Fitting a nanobody to a Nitrospirota restriction endonuclease domain

How can a binder cover exposed hydrocarbon while accommodating the charged groups around it? This site, on a restriction endonuclease domain-containing protein from Nitrospirota, sets leucine, isoleucine and proline among glutamates and a lysine, mostly on helices. All structures and outcomes here are computer predictions, and none has been measured.

Target sequence: MSTITREAGIQTLHDQVVSLVAQRWAKTVPSKVTINTDAERTRWAASDRSYPDVVGWSLSAGRNTIEWIAEVETEESLSEPDTQSRWREDAVLGVPFYLFVPKGHRETAQKLAAITGVTLNCVYEYFFLNATFQLS

Starting nanobody: EVQLVESGGGLVQAGGSLRLSCAASGFTVSNSLSTWYRQAPGKEREWVAAIATYDVLYYADSVKGRFTISRDNSKNTVYLQMNSLKPEDTAVYYCNVDKFRRGGPPDDYWGQGTQVTVSS

Co-folded model of the target and the binder:
Amino acid sequence: MSTITREAGIQTLHDQVVSLVAQRWAKTVPSKVTINTDAERTRWAASDRSYPDVVGWSLSAGRNTIEWIAEVETEESLSEPDTQSRWREDAVLGVPFYLFVPKGHRETAQKLAAITGVTLNCVYEYFFLNATFQLS
Amino acid sequence: EVQLVESGGGLVQAGGSLRLSCAASGFTVSNSLSTWYRQAPGKEREWVAAIATYDVLYYADSVKGRFTISRDNSKNTVYLQMNSLKPEDTAVYYCNVDKFRRGGPPDDYWGQGTQVTVSS
């Protein structure tokens, strides 16, 4: 079992970005979107070993299946080795895997994914401009 | 001045060993993702071995069991011990260091490379 430890302010930022990513994508994709944050009372497991920050579900007739997942990192978490272990656990799902990292961190995240054998569908950089959440 | 300098390359017979060194100046190799890459003629550059924070080690499948990456913070140097060398290991070997810092992107440093040639 992996333990993610962040300072309170950093945990708040992480969870805010998770919620913002989920809200943005729920409006644009035909998926049910759930999140896994410290503030959630229930956690939505993608598997027994995987609790991605954001999970996109297909509501096909008669079943629910996972269609995509996303993880949100901070400057601090990106350098922690446990982070890559979580990416590997998530990647076992075999679905599109999106990563959200702070501005300026895309290349380092791509190197880490390559070194750990994780295929990412896309790496987005996030930042705030005039208090407005941005992705690039 | 900020530099990464590789050394220890050369000509060696198959089955032999070489030890590459990557000495940093102007920054410390601690708290970094340090990676050895190689590029053979006509091929794309590929990663070979990496040492992350907390000395977590990674190896490409092609070199597992033959190569060992290490880092000595007191000498500010990253090493690659290459054993049981094969002709397909012939390449220019590059040292790359992503130095993590607070409040901004990592600093990314590259050496100029050192030639390793393995004869059959």
């Amino acid at each position: 079992m992996s333990t993610i430890t962040r300072e309170a302010g950093i945990q708040t930022l992480h969870d805010q970005v998770v919620s913002l990513v989920a809200q943005r994508w729920a409006k644009t994709v035909p998926s049910k979107v759930t999140i896994n944050t410290d503030a959630e009372r229930t956690r939505w497991a993608a598997s027994d070993r995987s609790y991605p920050d954001v999970v996109g579900w297909s509501l096909s007739a008669g079943r629910n299946t996972i269609e995509w997942i996303a993880e949100v990192e901070t400057e601090e978490s990106l350098s922690e080795p446990d982070t890559q272990s979580r990416w590997r656990e998530d990647a076992v799902l075999g679905v599109p895997f999106y990563l959200f990292v702070p501005k300026g961190h895309r290349e380092t995240a791509q190197k880490l994914a390559a070194i750990t054998g994780v295929t990412l569908n896309c790496v987005y950089e996030y930042f705030f401009l005039n208090a407005t959440f941005q992705l690039s | 001045e900020v530099q990464l300098v590789e050394s220890g390359g050369g000509l060696v017979q198959a089955g032999g060993s070489l030890r590459l060194s990557c000495a940093a100046s102007g920054f410390t190799v601690s708290n970094s993702l340090s990676t050895w890459y190689r590029q053979a003629p006509g091929k794309e550059r590929e990663w070979v071995a990496a040492i992350a924070t907390y000395d977590v080690l990674y190896y490409a499948d092609s070199v597992k069991g033959r190569f060992t990456i290490s880092r000595d913070n007191s000498k500010n140097t990253v090493y690659l011990q290459m054993n049981s060398l094969k002709p397909e290991d012939t390449a220019v070997y590059y040292c790359n260091v992503d130095k993590f810092r607070r409040g901004g992107p990592p600093d990314d440093y590259w050496g100029q490379g050192t030639q390793v040639t393995v004869s059959s």

Numbering is sequential along each chain, with no antibody scheme. Mutations are always in the nanobody, and the residues they contact belong to the target. Each variant is made from, and compared with, the best design so far, called the reference.

Q: In the starting design, CDR2 Tyr54 rests on target Pro81, CDR3 Asp98 forms a salt bridge with Lys111, and the backbone of CDR3 Gly104 hydrogen-bonds to Glu75. What follows from Tyr54→Ser, Asp98→Lys and Gly104→Arg?

A: Predicted affinity is far lower, and no reliable pose emerges. Lys98 would face another positive charge and Ser54 would cover less of the proline, though the three mutations cannot be separated.

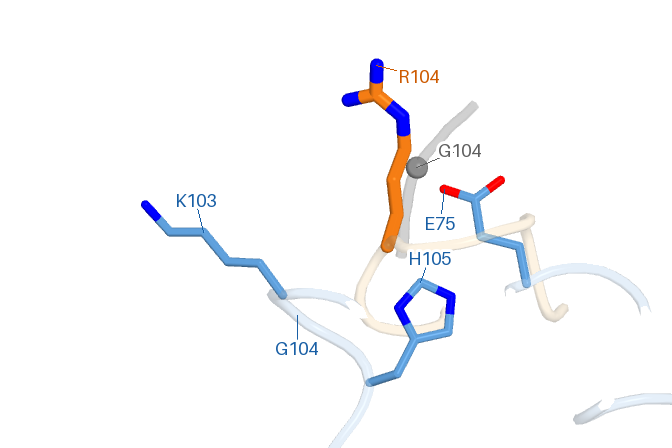
Gly104→Arg overlaid on the reference pose near target Glu75 and His105, with the old side chain gray, the new one orange and target residues blue. Each close-up shows one of several predicted models, with close polar atoms joined by dashes; the text follows the consensus of the predictions, so the two can differ.

Q: Ala52 in CDR2 has no steady contact, while the binder's Gly104 bonds to target Glu75. What do Ala52→Phe and Gly104→Asp do?

A: They are predicted to boost binding, and this variant becomes the reference. Phe52 lies against target Ser79, Glu80, Pro81 and Leu112, whereas Asp104 holds no steady contact. The ring probably fills space that alanine left empty, although the pair is scored together.

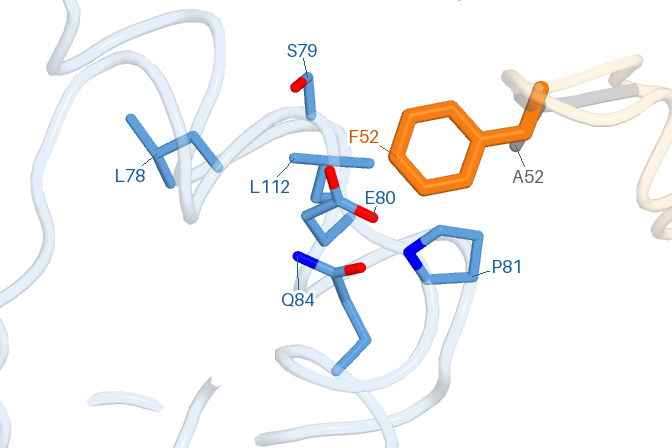
Ala52→Phe beside target Ser79, Glu80, Pro81 and Leu112.

Q: Tyr58 in CDR2 lies against target Ile115 and Thr116. How does Tyr58→Arg fare?

A: It is a much poorer predicted binder, with no dependable placement. A flexible, charged chain is probably a bad substitute for a flat ring on this largely nonpolar patch, especially with target Arg88 nearby.

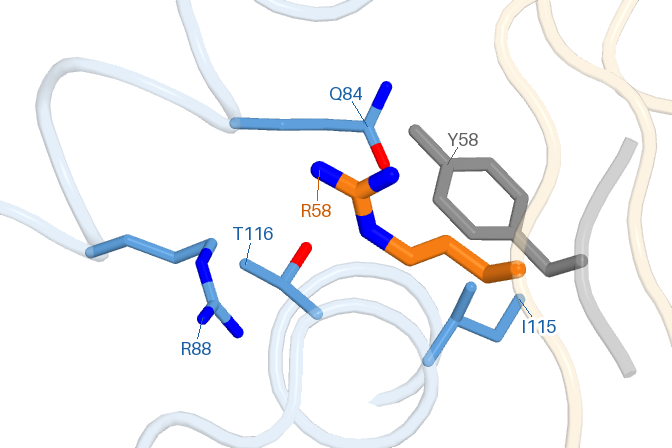
Tyr58→Arg near target Arg88, Ile115 and Thr116.

Q: Phe100 in CDR3 sits against target Ser79 and Thr108. What is the effect of Phe100→His?

A: This mutation is predicted to diminish binding sharply, leaving the pose uncertain. Histidine keeps a ring, but a smaller and more polar one, which suggests that the spot needs more than aromaticity.

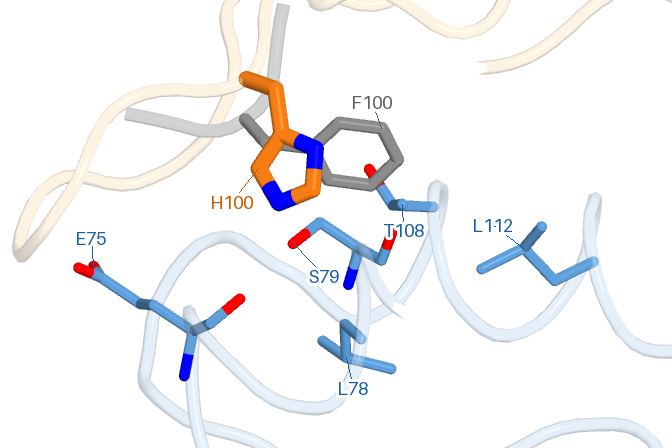
Phe100→His overlaid on the reference pose near target Leu78, Ser79 and Thr108.

Q: Leu33 in CDR1 touches target Leu112 and Ile115, Phe100 meets Ser79 and Thr108, and Gly103 in CDR3 now has no steady partner. What comes of Leu33→Asp, Phe100→Tyr and Gly103→Ser?

A: The variant is predicted to bind far worse and finds no convincing pose. Burying a carboxylate against two hydrocarbon side chains is a likely cost, and the hydroxyl of Tyr100 may add another.

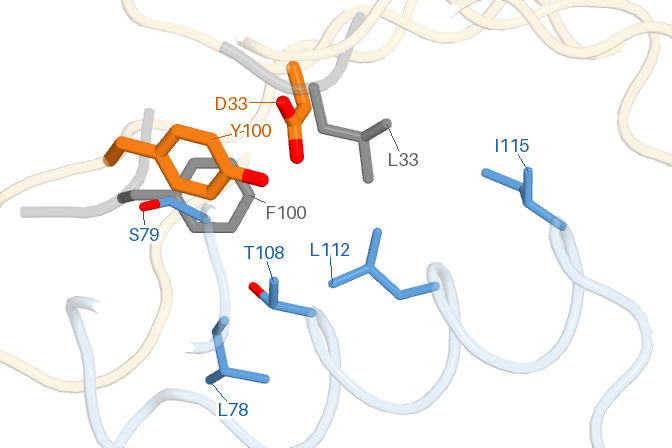
Phe100→Tyr and Leu33→Asp overlaid on the reference pose near target Ser79, Thr108, Leu112 and Ile115.

Q: Tyr58 covers target Ile115 and Thr116, and Asp108 in CDR3 pairs with Lys111. What happens with Tyr58→Phe and Asp108→Ala?

A: Predicted affinity is lower. Phe58 keeps Ile115 but loses Thr116, and Ala108 gives up the salt bridge. Either loss could matter, and fresh contacts from binder Pro105 and Pro106 apparently do not compensate.

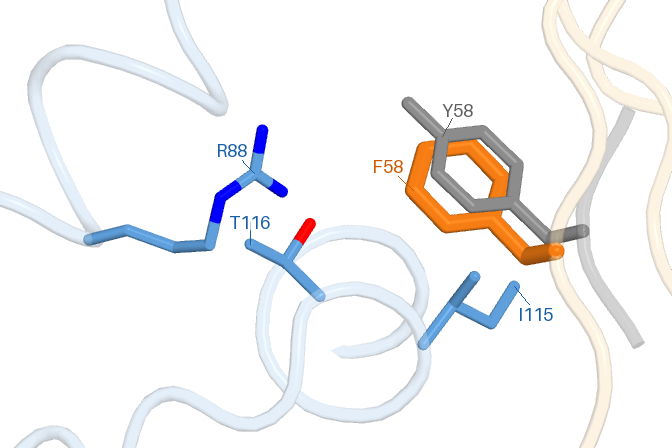
Tyr58→Phe near target Arg88, Ile115 and Thr116.

Q: Leu57 in CDR2 and Pro106 in CDR3 lack steady contacts, while Asp108 pairs with target Lys111. How do Leu57→Thr, Pro106→Val and Asp108→Ser compare?

A: The result is a better predicted binder, and all three mutations carry into the new reference. Val106 makes a backbone hydrogen bond with target Gly104 and nestles against His105 and Thr108. Valine has the backbone NH that proline lacks, which may explain the gain. Thr57 makes no steady contact and Ser108 only grazes Lys111, so that salt bridge appears dispensable here, with Asp98 still engaging the lysine.

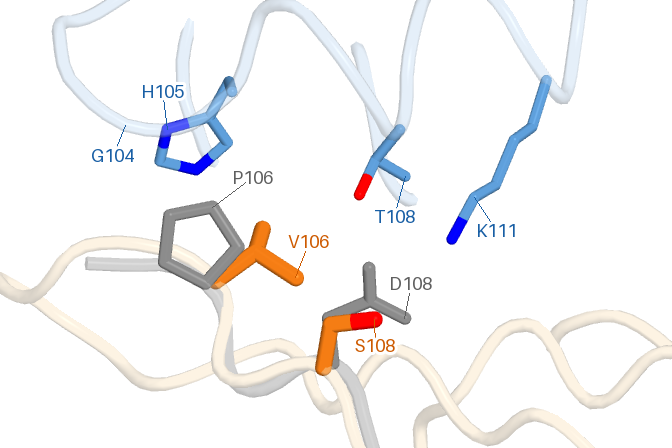
Pro106→Val and Asp108→Ser beside target Gly104, His105, Thr108 and Lys111.

Q: Phe52 spans target Ser79, Glu80, Pro81 and Leu112, Tyr54 rests on Glu80 and Pro81, and Phe100 meets Ser79 and Thr108. What do Phe52→Leu, Tyr54→His and Phe100→Asn do?

A: Together they are predicted to diminish binding greatly. Leu52 reaches only Gln84 and Leu112, His54 hydrogen-bonds to Glu80, and Asn100 bonds to the Glu75 backbone. Binder Leu33 also slips off Ile115. The polar bonds seem a poor exchange for broad ring packing.

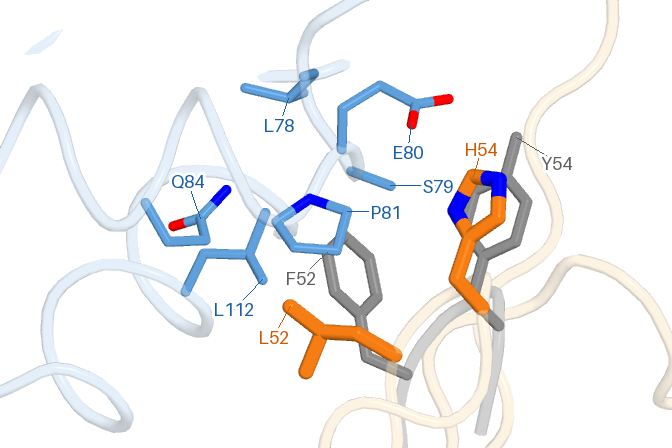
Phe52→Leu and Tyr54→His near target Glu80, Pro81, Gln84 and Leu112.

Q: Phe100 lies on target Ser79 and Thr108, and Val106 engages Gly104, His105 and Thr108. What follows from Phe100→Tyr and Val106→Pro?

A: Predicted affinity is much lower, and the complex has no trustworthy pose. Proline cannot donate a backbone hydrogen bond, but earlier references tolerated it, so suspicion also falls on the hydroxyl of Tyr100.

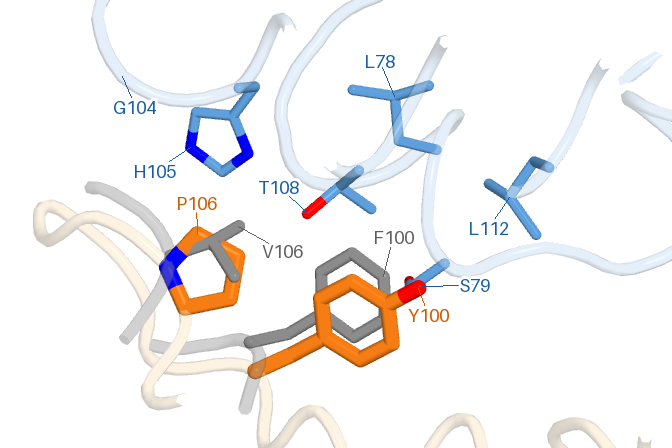
Phe100→Tyr and Val106→Pro near target Leu78, Ser79, Gly104, His105 and Thr108.

Q: Leu33 touches target Leu112 and Ile115, and Tyr54 touches Glu80 and Pro81. How do Leu33→Tyr and Tyr54→Trp fare?

A: This is a far poorer predicted binder, and it docks differently. Tyr33 contacts target Lys32, Val33 and Thr34, while Trp54 meets Ala22, Gln23, Val33 and Ile35. One or both larger rings may not fit the original site.

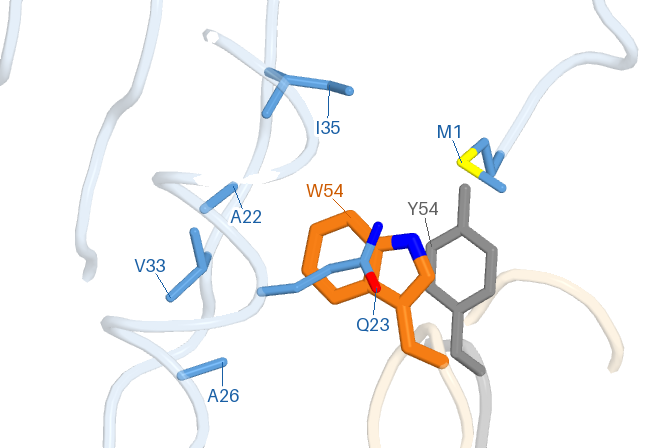
Tyr54→Trp near target Ala22, Gln23, Val33 and Ile35, with the reference overlaid on the variant's pose.

Q: Phe52 covers target Ser79, Glu80, Pro81 and Leu112, and its neighbor Thr53 packs against Ser79 and hydrogen-bonds to its backbone. What comes of Phe52→Asp and Thr53→Ser?

A: The variant is predicted to bind worse. Asp52 has no steady partner and Ser53 merely brushes Ser79. A short, negative side chain probably suits neither the nonpolar surface nor the adjacent Glu80, and the lost hydrogen bond may contribute.

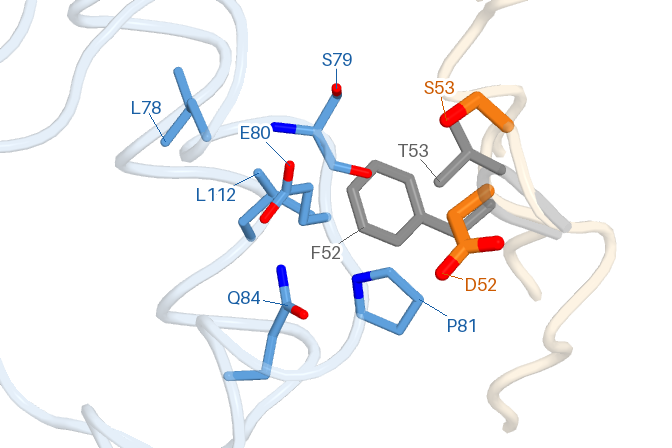
Phe52→Asp and Thr53→Ser near target Ser79, Glu80, Pro81 and Leu112.

Q: Phe100 rests against target Ser79 and Thr108. What is the effect of Phe100→Ser?

A: Predicted affinity is far lower. The nanobody takes another pose, with Ser100 bonding to the backbone of target Arg43 and touching Trp44. Since nothing else is mutated, the phenyl ring appears to anchor the original arrangement.

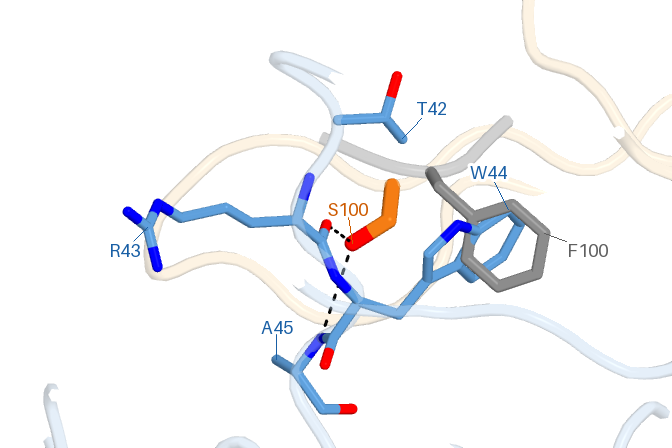
Phe100→Ser near target Arg43 and Trp44, with the reference overlaid on the variant's pose.

Q: Thr35 in CDR1 grazes target Ile115, Phe52 spans Ser79 to Pro81 plus Leu112, and Tyr58 covers Ile115 and Thr116. What happens with Thr35→Ala, Phe52→Met and Tyr58→Phe?

A: They are predicted to diminish binding substantially. Ala35 loses its light touch, as does binder Ala50 its packing on Ile115, but Met52 keeps every partner except Glu80 and Phe58 keeps both. Binder Gly103 also loses a hydrogen bond to Glu75. These modest shifts do not readily explain so large a drop.

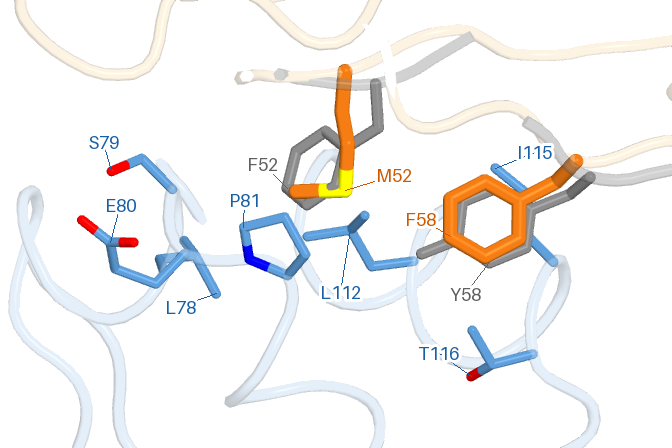
Phe52→Met and Tyr58→Phe near target Ser79, Pro81, Leu112, Ile115 and Thr116.

Q: Leu33 sits against target Leu112 and Ile115, while Asp104 lightly touches Glu75 and His105. What do Leu33→Ser and Asp104→Tyr do?

A: The variant is predicted to bind much worse, with no settled pose. Serine would leave the hydrophobic patch poorly covered, though a bulky Tyr104 could also disturb the loop.

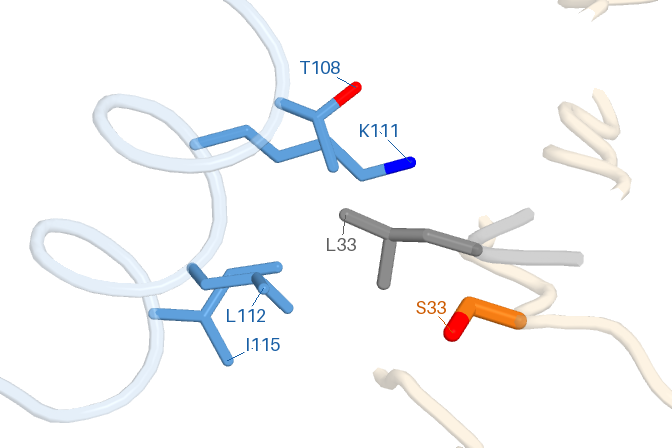
Leu33→Ser near target Thr108, Lys111, Leu112 and Ile115.

Q: Leu33 contacts target Leu112 and Ile115. How does Leu33→Ile compare?

A: It is a far poorer predicted binder, and its placement is unreliable. Isoleucine matches leucine in size and hydrophobicity but branches nearer the backbone, so exact shape probably matters here.

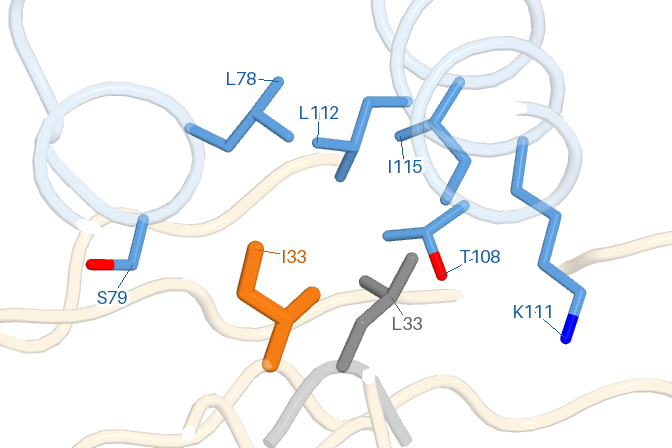
Leu33→Ile near target Leu78, Leu112 and Ile115.

Q: Thr53 bonds to the backbone of target Ser79, Tyr54 rests on Glu80 and Pro81, and Asp98 bonds to Thr108 and pairs with Lys111. What follows from Thr53→Tyr, Tyr54→Asn and Asp98→Thr?

A: Predicted affinity is much lower, and no clear pose forms. Tyr53 may crowd Ser79, Asn54 offers no ring, and Thr98 cannot balance the lysine's charge. Any of these could be responsible.

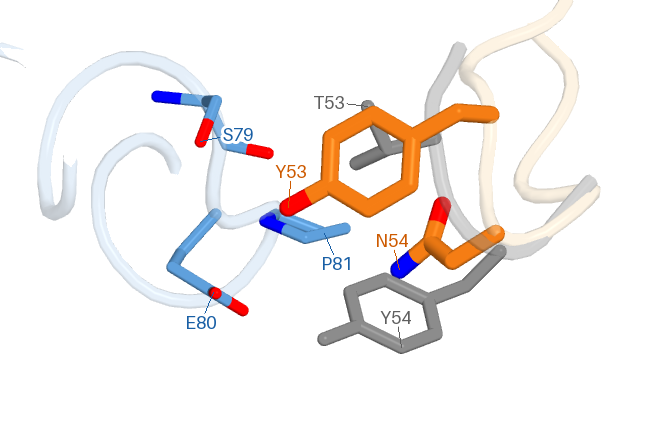
Thr53→Tyr and Tyr54→Asn overlaid on the reference pose near target Ser79, Glu80 and Pro81.

Q: Asp104 makes only glancing contact with target Glu75 and His105. What is the effect of Asp104→Gly?

A: Restoring glycine is predicted to boost binding, and this variant becomes the reference. Gly104 skims the same residues and Phe52 loses its contact with Glu80, so the contacts do not explain the gain. Removing a negative charge near Glu75, or freeing the loop's backbone, may help. This also suggests that Phe52 drove the earlier gain it shared with Asp104.

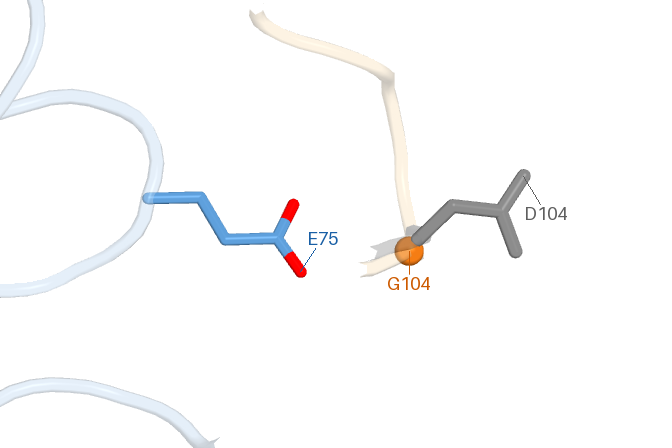
Asp104→Gly near target Glu75.

Q: Tyr58 covers target Ile115 and Thr116, Phe100 now meets Leu78, Ser79 and Thr108, and Arg101 in CDR3 grazes Glu75. What comes of Tyr58→Arg, Phe100→Leu and Arg101→Ile?

A: The variant is predicted to bind far worse and lacks a credible pose. Arg58 alone was very costly before, so little can be inferred about Leu100 or Ile101.

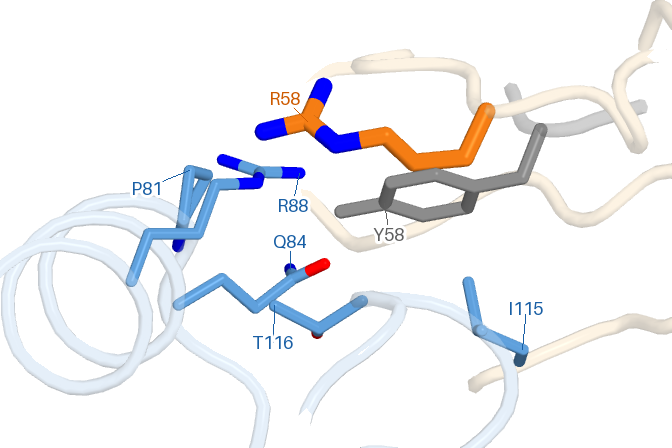
Tyr58→Arg near target Arg88, Ile115 and Thr116.

The best design overall carries Ala52→Phe, Leu57→Thr, Pro106→Val and Asp108→Ser, with Gly104 restored. It is predicted to bind far better than the start, and its interface is modelled with confidence.

Final nanobody: EVQLVESGGGLVQAGGSLRLSCAASGFTVSNSLSTWYRQAPGKEREWVAAIFTYDVTYYADSVKGRFTISRDNSKNTVYLQMNSLKPEDTAVYYCNVDKFRRGGPVDSYWGQGTQVTVSS

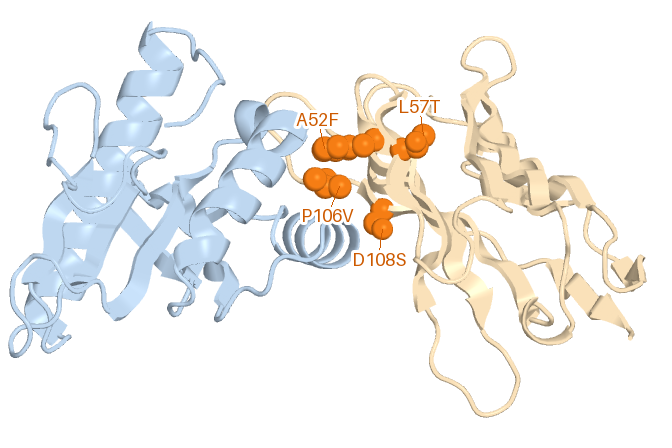
The final complex, with the target pale blue, the nanobody pale orange and side chains that differ from the start as orange spheres.

For this target, the predictions favor closely fitted nonpolar side chains backed by a few polar bonds. Binder Leu33 covers target Leu112 and Ile115, with Trp47, Ala50 and Tyr58 also surrounding Ile115. Binder Phe100 lies against target Leu78, Ser79 and Thr108, while Phe52, Tyr54 and Val56 gather around target Pro81. Single mutations give the firmest support to leucine at 33, tyrosine at 58 and phenylalanine at 100.

Among the polar contacts, the favored design keeps binder Thr53 on the backbone of target Ser79, and Asn96 and a negative Asp98 at target Lys111. In CDR3, it has glycine rather than aspartate at 104, and a valine at 106 whose backbone can bond to target Gly104. The predictions argue against putting charges on the nonpolar patches, trading rings for small polar groups, or assuming that a similar side chain will fit at 33 or 100.